# Reshaping a minibinder for a reactive intermediate/imine deaminase

The target is a reactive intermediate/imine deaminase from bacterial candidate phyla.

Target sequence: MRPEIVFTKAAPKTGFSEGQESPIAQGVKCGDFVFVSGQGPLDPVTRQVVSDDLAEQTRVTLDNVNKVLEAAGTSLANVVKVGVFLRDMKDFDTFNRVFREYFKGVQPARTTVEAAAPRQGVNVEIDAIAWVPR

Starting binder sequence: DDADAVDGKVEVLPLAERKGRYMYRIDVEAKGFDKVQAVRVTLRYDGEVVAKQTAVMRKGEAVVFVDLDRKIDDPKAVSAKVRRAKRR

In silico complex, binder last:
Amino acid sequence: MRPEIVFTKAAPKTGFSEGQESPIAQGVKCGDFVFVSGQGPLDPVTRQVVSDDLAEQTRVTLDNVNKVLEAAGTSLANVVKVGVFLRDMKDFDTFNRVFREYFKGVQPARTTVEAAAPRQGVNVEIDAIAWVPR
Amino acid sequence: DDADAVDGKVEVLPLAERKGRYMYRIDVEAKGFDKVQAVRVTLRYDGEVVAKQTAVMRKGEAVVFVDLDRKIDDPKAVSAKVRRAKRR
């Protein structure tokens, strides 16, 4: 099956210099799955970091992931894999508390690592793979 | 087609509120869905449809995420109907 680009205005645009197309999509739908590019705690319109609070950053990040998933015809309820990037692993317990609120009973596969984000003030980034029901 | 729709027992879990948008996780329990299967969930709040989504039913339970332009002030006013999704 051929990949299909997923785009929505409800999630932050993949950021790039003005006048240049981004080299990545918000998401790519292929077969029964959608692959969501890493999202951060950015306001969808202003593309600014919305908070310095890690719990709030996690909620905004997951909501941004969900907007891309909705545009692909699915939701966080159908996520099968997440990649989680925390700037500081001391925040793991705070991150995991919010993650549990969203994903209890869904139980996606997960990798969590410590890594610096490319944007100032971003303390969490999340990508996802979800099943798309027909 | 709601001919085989079943009333679901609902739990409303608020997740986020931002700029007039309200994100909820809604857990729906419905009898008669013993298999892991896709289902169609219709959610109503005060009689108004607020979501129609395909979800995965596992052991009679499904999770639905909704993003609304209004707050759910009375979780008991949320109702769900669950039916089998389209054929495979």
């Amino acid at each position: 099956m051929r990949p299909e680009i997923v785009f929505t205005k409800a999630a932050p645009k993949t950021g790039f210099s003005e006048g240049q197309e981004s080299p990545i999509a918000q998401g790519v739908k292929c077969g029964d799955f959608v692959f969501v590019s890493g999202q951060g705690p950015l306001d969808p319109v202003t593309r600014q970091v919305v908070s310095d609070d890690l719990a709030e950053q996690t909620r905004v990040t997951l909501d941004n992931v969900n907007k891309v998933l909705e545009a692909a015809g699915t939701s966080l309820a159908n996520v099968v894999k997440v990649g989680v990037f925390l700037r500081d692993m001391k925040d793991f317990d705070t991150f995991n508390r919010v993650f549990r609120e969203y994903f209890k009973g869904v139980q996606p596969a997960r990798t969590t690592v410590e890594a610096a984000a490319p944007r100032q003030g971003v303390n969490v980034e999340i990508d996802a793979i979800a099943w798309v029901p027909r | 087609d709601d001919a085989d729709a079943v009333d679901g027992k609902v739990e409303v879990l608020p997740l986020a509120e931002r700029k007039g948008r309200y994100m909820y996780r809604i857990d729906v329990e419905a009898k008669g869905f013993d298999k892991v299967q896709a289902v169609r969930v219709t959610l109503r709040y005060d009689g108004e449809v607020v979501a129609k989504q395909t979800a995965v039913m596992r052991k009679g339970e499904a999770v639905v995420f909704v993003d609304l332009d209004r707050k759910i002030d009375d979780p008991k006013a949320v109702s769900a109907k669950v039916r089998r999704a389209k054929r495979r």

All structures and outcomes here are computed predictions, unconfirmed by experiment.

## Leucine in place of Ala16

Would a binder with leucine in place of Ala16 be a stronger or a weaker candidate? Stronger, by prediction, and it becomes the running best.

On the binder's first strand, alanine only grazes target Asp63 and Tyr102. Leucine reaches farther and rests against Asp63, so the gain probably comes from covering more surface. It comes even though binder Lys19 loses its salt bridge to target Asp43 and binder Asp67 now lies near the similarly charged target Asp63.

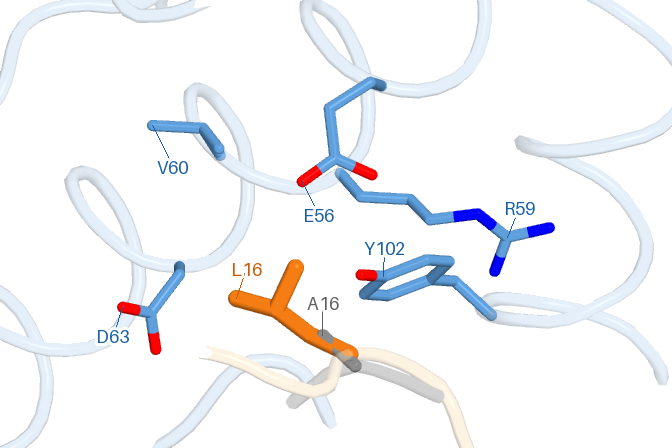
Leucine (orange) in place of binder Ala16 (gray), with target Arg59, Val60, Asp63 and Tyr102 in blue. Dashes in these pictures mark polar contacts in a single prediction; a bond that most other predictions lack is treated as absent in the text.

## Valine in place of Leu15

How would valine in place of Leu15 change the binder's engagement with the target? Predicted engagement is about the same, so Leu15 stays.

This first-strand leucine lies against target Glu101 and Tyr102 and has a backbone hydrogen bond with target Arg59. The shorter valine gives up Glu101, keeps the rest and adds a backbone hydrogen bond with Tyr102. New contacts from binder Met23 and Thr54 may help offset the loss.

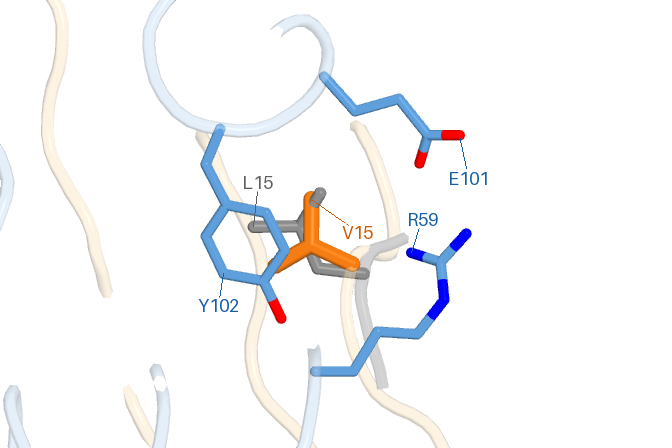
Valine in place of binder Leu15, with target Arg59, Glu101 and Tyr102.

## Proline in place of Arg25

Is the mutant with proline in place of Arg25 predicted to bind more strongly? No, it is predicted to bind far more weakly, and it is set aside.

From the binder's second strand, Arg25 hydrogen-bonds to the backbone of target Tyr102 and Lys104 and leans on Lys104. The mutant cannot be placed reliably on the target, so its contacts are unknown. Proline cannot donate those hydrogen bonds and tends to distort strands, and either could explain the drop.

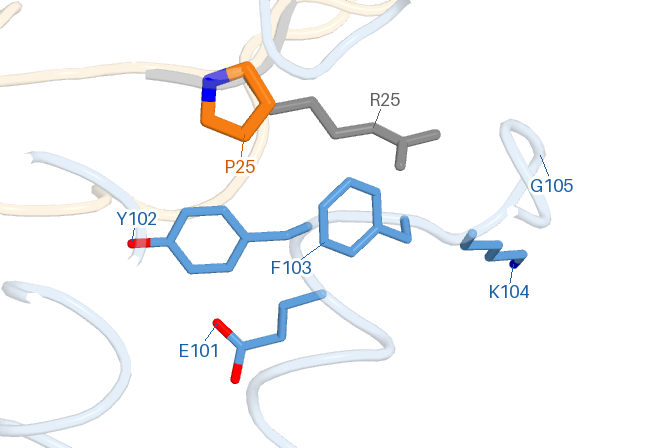
Proline in place of binder Arg25, overlaid on the earlier design's pose, with target Tyr102, Phe103 and Lys104.

## Tyrosine in place of Met23, tryptophan in place of Asp67

Would tyrosine in place of Met23 and tryptophan in place of Asp67 disrupt binding? Yes, modelled binding suffers badly, and neither is kept.

On the second strand, binder Met23 touches target Asp63 and Asn66, while tyrosine retains only Asp63. On the fifth, tryptophan hydrogen-bonds to target Asp63 and lies against target Lys67, but sacrifices the aspartate's salt bridge to that lysine. The lost charge pair or the added bulk may be responsible, though the two mutations cannot be judged separately.

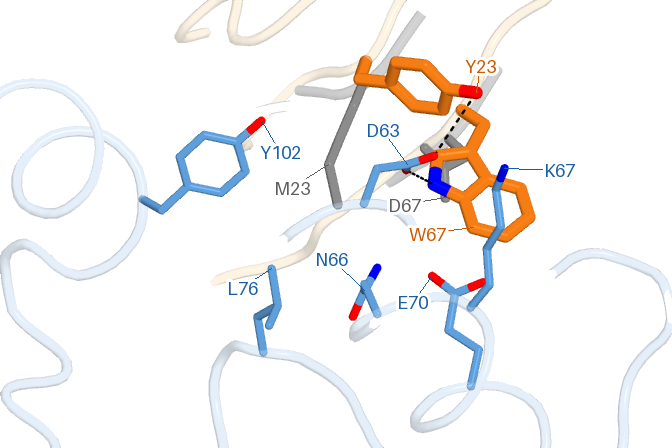
Tyrosine in place of binder Met23 and tryptophan in place of binder Asp67, with target Asp63, Asn66, Lys67 and Glu70.

## Alanine in place of Leu16, tyrosine in place of Arg18

Would alanine in place of Leu16 and tyrosine in place of Arg18 make a stronger or a weaker candidate? Weaker, the prediction suggests, so the running best stands.

Both sit on the binder's first strand. Alanine touches target Arg59 instead of Asp63. Tyrosine trades the arginine's salt bridge with target Asp43 for a hydrogen bond, and settles against Asp43 and target Val50. Undoing the earlier leucine gain probably costs something, and removing the positive charge may add to it.

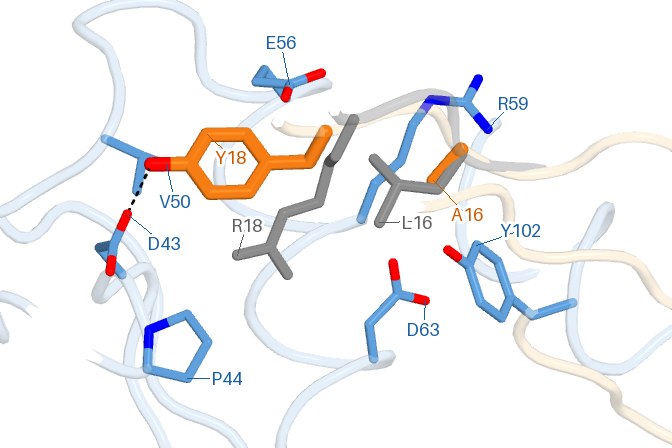
Alanine in place of binder Leu16 and tyrosine in place of binder Arg18, with target Asp43, Val50, Arg59 and Asp63.

## Tyrosine in place of Phe65

How would tyrosine in place of Phe65 alter engagement? It greatly weakens computed engagement, and Phe65 stays.

On the binder's fifth strand, phenylalanine nestles against target Leu76, Ala77 and Tyr102. Tyrosine still meets Leu76 and Ala77, but a hydrogen bond to the backbone of Tyr102 replaces the packing against that residue. A hydroxyl must shed water to enter such a nonpolar patch, and the new bond probably fails to repay that cost.

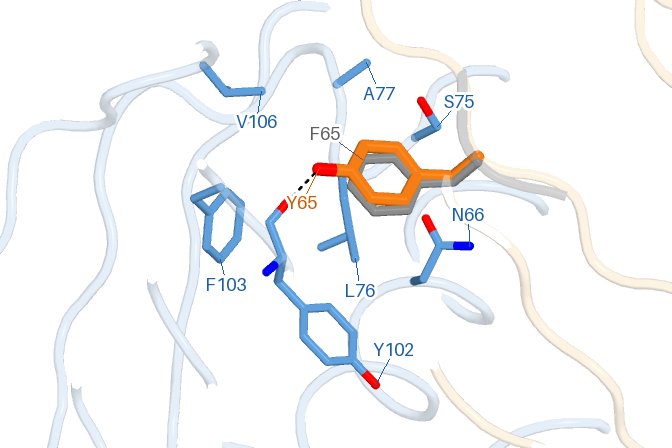
Tyrosine in place of binder Phe65, with target Leu76, Ala77 and Tyr102.

## Phenylalanine in place of Leu16

Is phenylalanine in place of Leu16 predicted to strengthen binding? No, predicted binding is comparable, and leucine is retained.

Where this first-strand leucine meets target Asp63, the ring spreads across target Arg59, Val60 and Asp63. Binder Lys19 also regains its salt bridge to target Asp43. The position seems to reward something larger than alanine, with no further return beyond leucine.

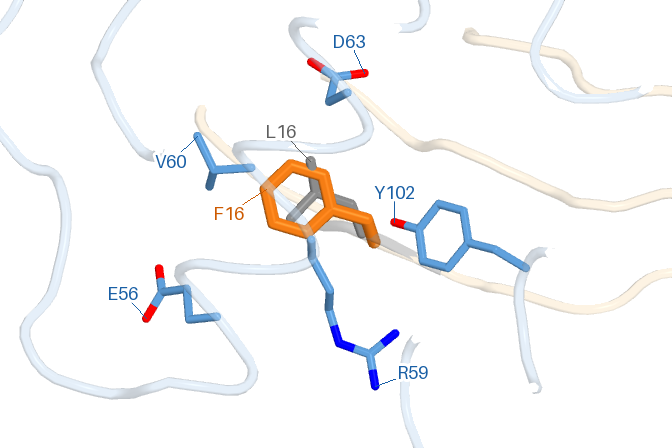
Phenylalanine in place of binder Leu16, with target Arg59, Val60 and Asp63.

## Valine in place of Arg21, lysine in place of Gln53

Would valine in place of Arg21 and lysine in place of Gln53 disrupt binding? No, they enhance predicted binding, and both join Leu16 in the running best.

On the second strand, binder Arg21 sits near target Lys67, positive beside positive, whereas valine makes no lasting contact. On the fourth, binder Gln53 only brushes target Ser75, whereas lysine forms a salt bridge with target Glu70.

The binder also shifts, bringing its Leu13 onto target Glu101 and moving its Leu16 from target Asp63 to Arg59 and Val60. Relieved repulsion, new attraction and the shift could all contribute, so neither mutation earns the credit alone.

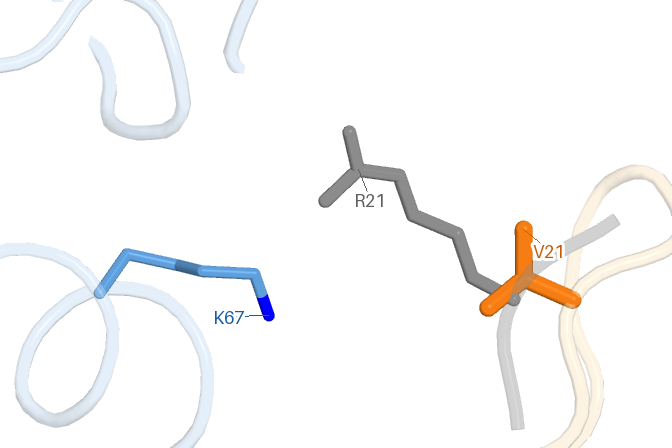
Valine in place of binder Arg21, with target Lys67.

## Phenylalanine in place of Leu16, tyrosine in place of Arg18

Would the mutant with phenylalanine in place of Leu16 and tyrosine in place of Arg18 be a stronger or a weaker candidate? Weaker, as modelled, and it is not carried forward.

Along the binder's first strand, phenylalanine keeps the contacts with target Arg59 and Val60 and adds Glu56. Tyrosine stays against target Val50 but again turns the salt bridge with target Asp43 into a hydrogen bond. Since phenylalanine alone is neutral in the earlier mutant, suspicion falls on the lost charge, although that comparison predates the binder's shift.

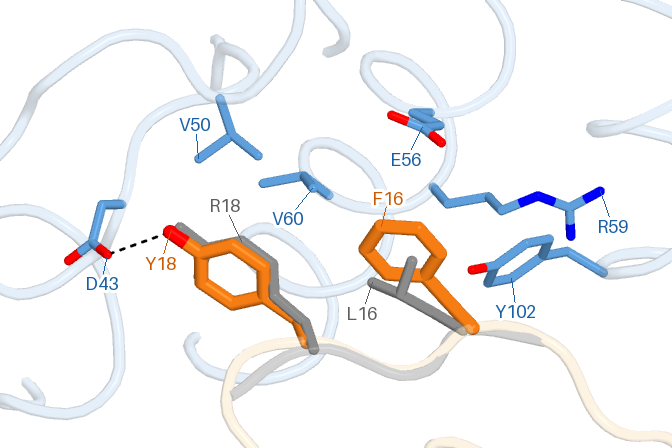
Phenylalanine in place of binder Leu16 and tyrosine in place of binder Arg18, with target Asp43, Val50, Glu56, Arg59 and Val60.

## Isoleucine in place of Leu15, tyrosine in place of Arg88

How would isoleucine in place of Leu15 and tyrosine in place of Arg88 change engagement? Predicted engagement falls sharply, and both are dropped.

In the running best, first-strand Leu15 contacts target Arg59 and Tyr102, while Arg88, at the binder's tail, skims target Arg134. No dependable arrangement emerges for the mutant, so contacts cannot explain the result. Valine, similarly branched, is tolerated at position 15, which cautions against blaming isoleucine alone.

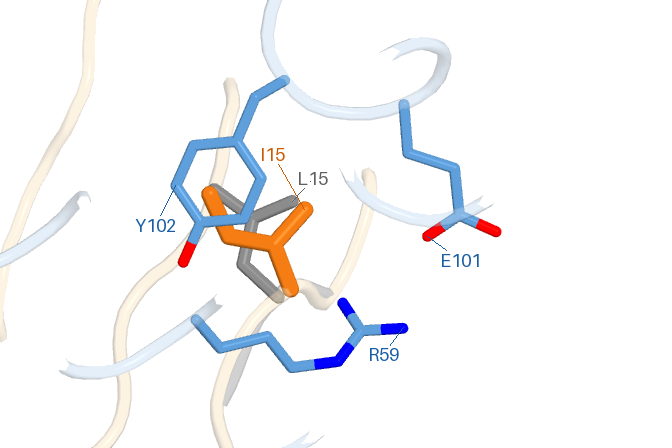
Isoleucine in place of binder Leu15, with target Arg59, Glu101 and Tyr102.

## Lysine in place of Arg25, glutamine in place of Arg88

Is the mutant with lysine in place of Arg25 and glutamine in place of Arg88 expected to bind more strongly? No, it is expected to bind more weakly, so both arginines stay.

Lysine preserves the charge on the binder's second strand, but hydrogen-bonds to the target backbone at Glu101 and Lys104 instead of Tyr102 and Lys104, and its packing moves from Lys104 to Tyr102. The tail glutamine loses a faint touch on target Arg134. Arginine's broad, flat tip may suit this backbone better, though the tail mutation could share the blame.

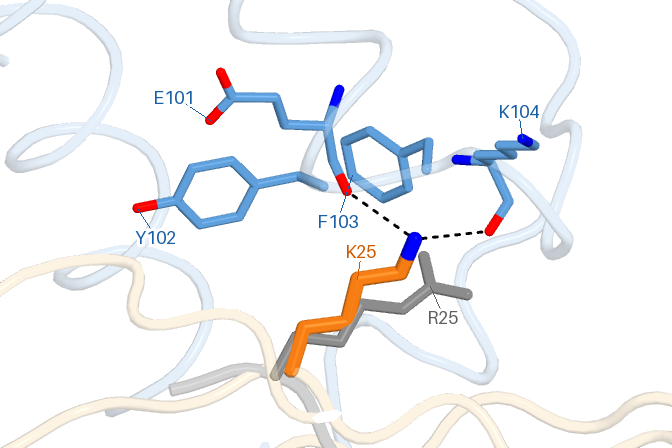
Lysine in place of binder Arg25, with target Glu101, Tyr102 and Lys104.

## Lysine in place of Ala38

Would lysine in place of Ala38 disrupt binding? No, computed binding improves, and this mutant becomes the running best.

Alanine on the binder's third strand has no stable contact with the target. Lysine extends to lie against target Pro133 and Arg134. Since arginine is also positive, the benefit probably comes from lysine's long hydrocarbon stem more than from its charge.

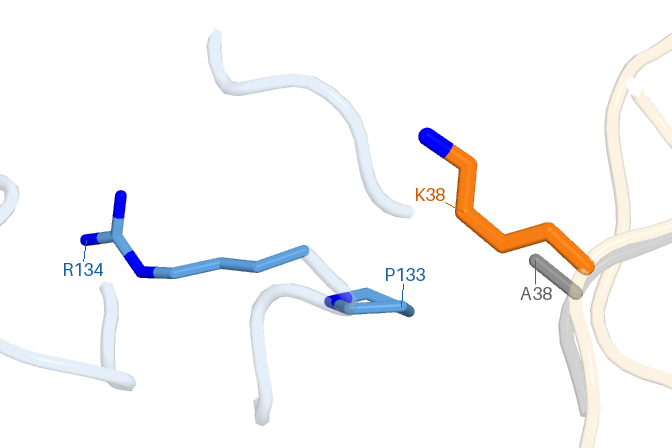
Lysine in place of binder Ala38, with target Pro133 and Arg134.

## Tryptophan in place of Arg25, tyrosine in place of Val36

Would tryptophan in place of Arg25 and tyrosine in place of Val36 give a stronger or a weaker candidate? Far weaker, by prediction, and neither is adopted.

Binder Val36, in a loop, lightly touches target Trp131, while second-strand Arg25 holds the target backbone at Tyr102 and Lys104. The mutant's placement is too uncertain to read contacts from. Tryptophan cannot reproduce arginine's hydrogen bonding, a plausible cause that fits the other replacements at position 25, but the tyrosine may contribute too.

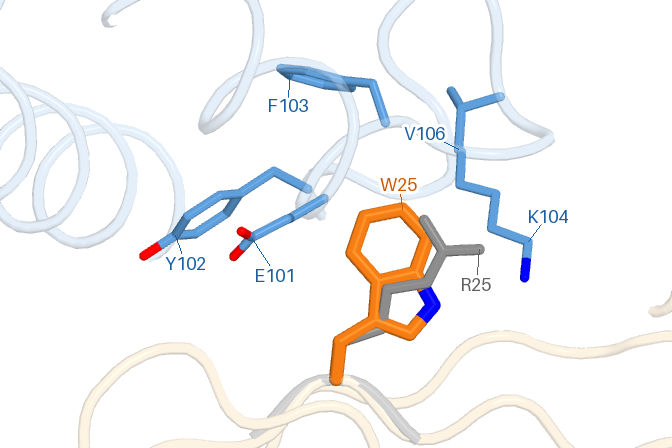
Tryptophan in place of binder Arg25, overlaid on the earlier design's pose, with target Tyr102, Phe103 and Lys104.

## Glutamine in place of Arg58, arginine in place of Lys86

How would glutamine in place of Arg58 and arginine in place of Lys86 affect engagement? They leave modelled engagement essentially unchanged, and the running best stands.

Binder position 58 lies on the fourth strand and position 86 in a loop. Neither holds a contact with the target before or after mutation, which likely explains the indifference.

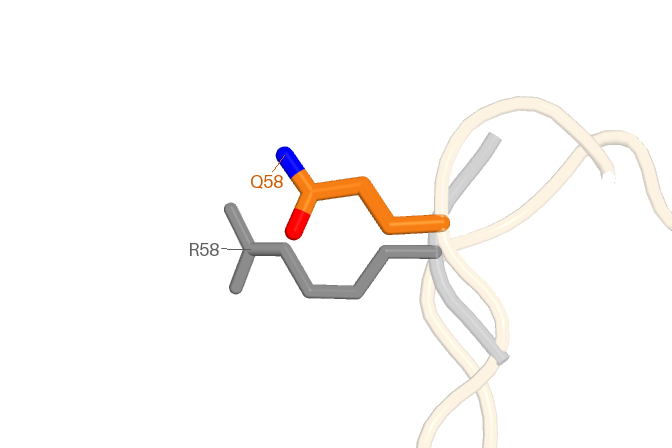
Glutamine in place of binder Arg58, with no target residue near enough to show.

## Proline in place of Val36

Is proline in place of Val36 predicted to tighten binding? No, the prediction is about the same, and valine remains.

Proline gives up the valine's marginal contact with target Trp131. There is apparently little to lose here, and this binder loop may accommodate a proline more easily than a strand would.

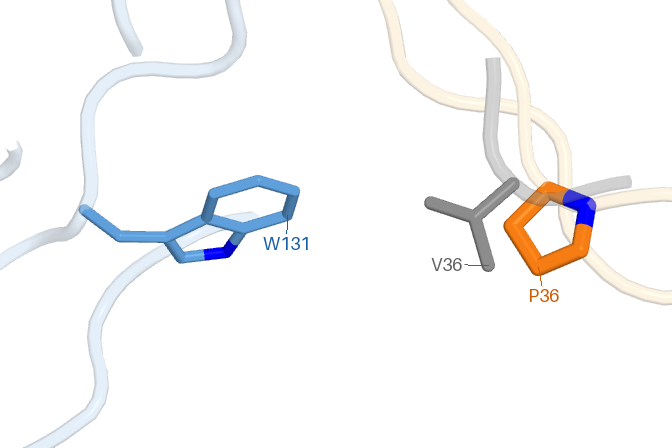
Proline in place of binder Val36, with target Trp131.

## Glutamate in place of Arg40, glutamine in place of Arg58

Would glutamate in place of Arg40 and glutamine in place of Arg58 disrupt binding? No, predicted binding looks undisturbed, though neither mutation is kept.

These positions, on the binder's third and fourth strands, make no persistent target contact with either the old or the new side chains. Even a charge reversal seems to matter little without a partner.

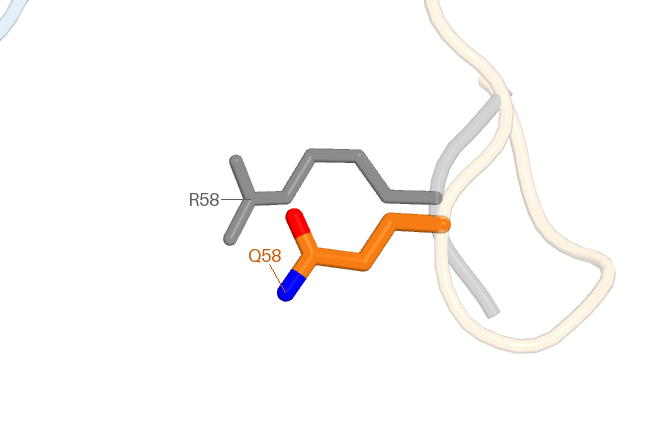
Glutamine in place of binder Arg58, with no target residue close enough to draw.

## The resulting design and what the target wants

The overall best has leucine in place of Ala16, valine in place of Arg21, lysine in place of Ala38 and lysine in place of Gln53. It is predicted to bind far better than the starting design, with a confidently modelled interface.

Final binder sequence: DDADAVDGKVEVLPLLERKGVYMYRIDVEAKGFDKVQKVRVTLRYDGEVVAKKTAVMRKGEAVVFVDLDRKIDDPKAVSAKVRRAKRR

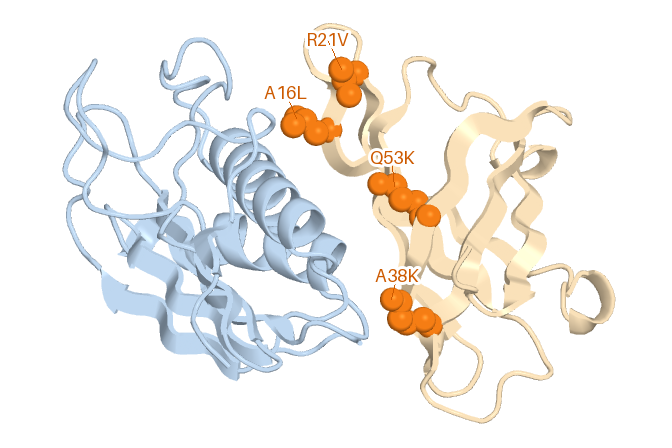
The whole final complex, with the target pale blue, the binder pale orange and the side chains that differ from the start as orange spheres.

The predictions favor keeping two binder anchors: phenylalanine at 65 against target Leu76, Ala77 and Tyr102, and arginine at 25 on the target backbone at Tyr102 and Lys104. They also favor nonpolar side chains along the first strand, with leucine or valine at 15 against target Tyr102, and leucine or phenylalanine at 16 over target Arg59 and Val60. A long side chain such as lysine at 38 reaches target Pro133 and Arg134, and binder Met23, Val56 and Val63 supply further packing.

Around these, the favored design matches charges: binder Arg18 and Lys19 with target Asp43, binder Lys53 with target Glu70, binder Asp67 with target Lys67, and binder Glu11 with target Lys104. Binder position 21 is uncharged.

The predictions argue most directly against proline at binder position 25 and tyrosine at 65. Less certainly, because the evidence comes from paired mutations, they discourage lysine or tryptophan at 25, tyrosine at 18, large aromatics at 23 and 67 together, and isoleucine at 15 combined with tyrosine at 88.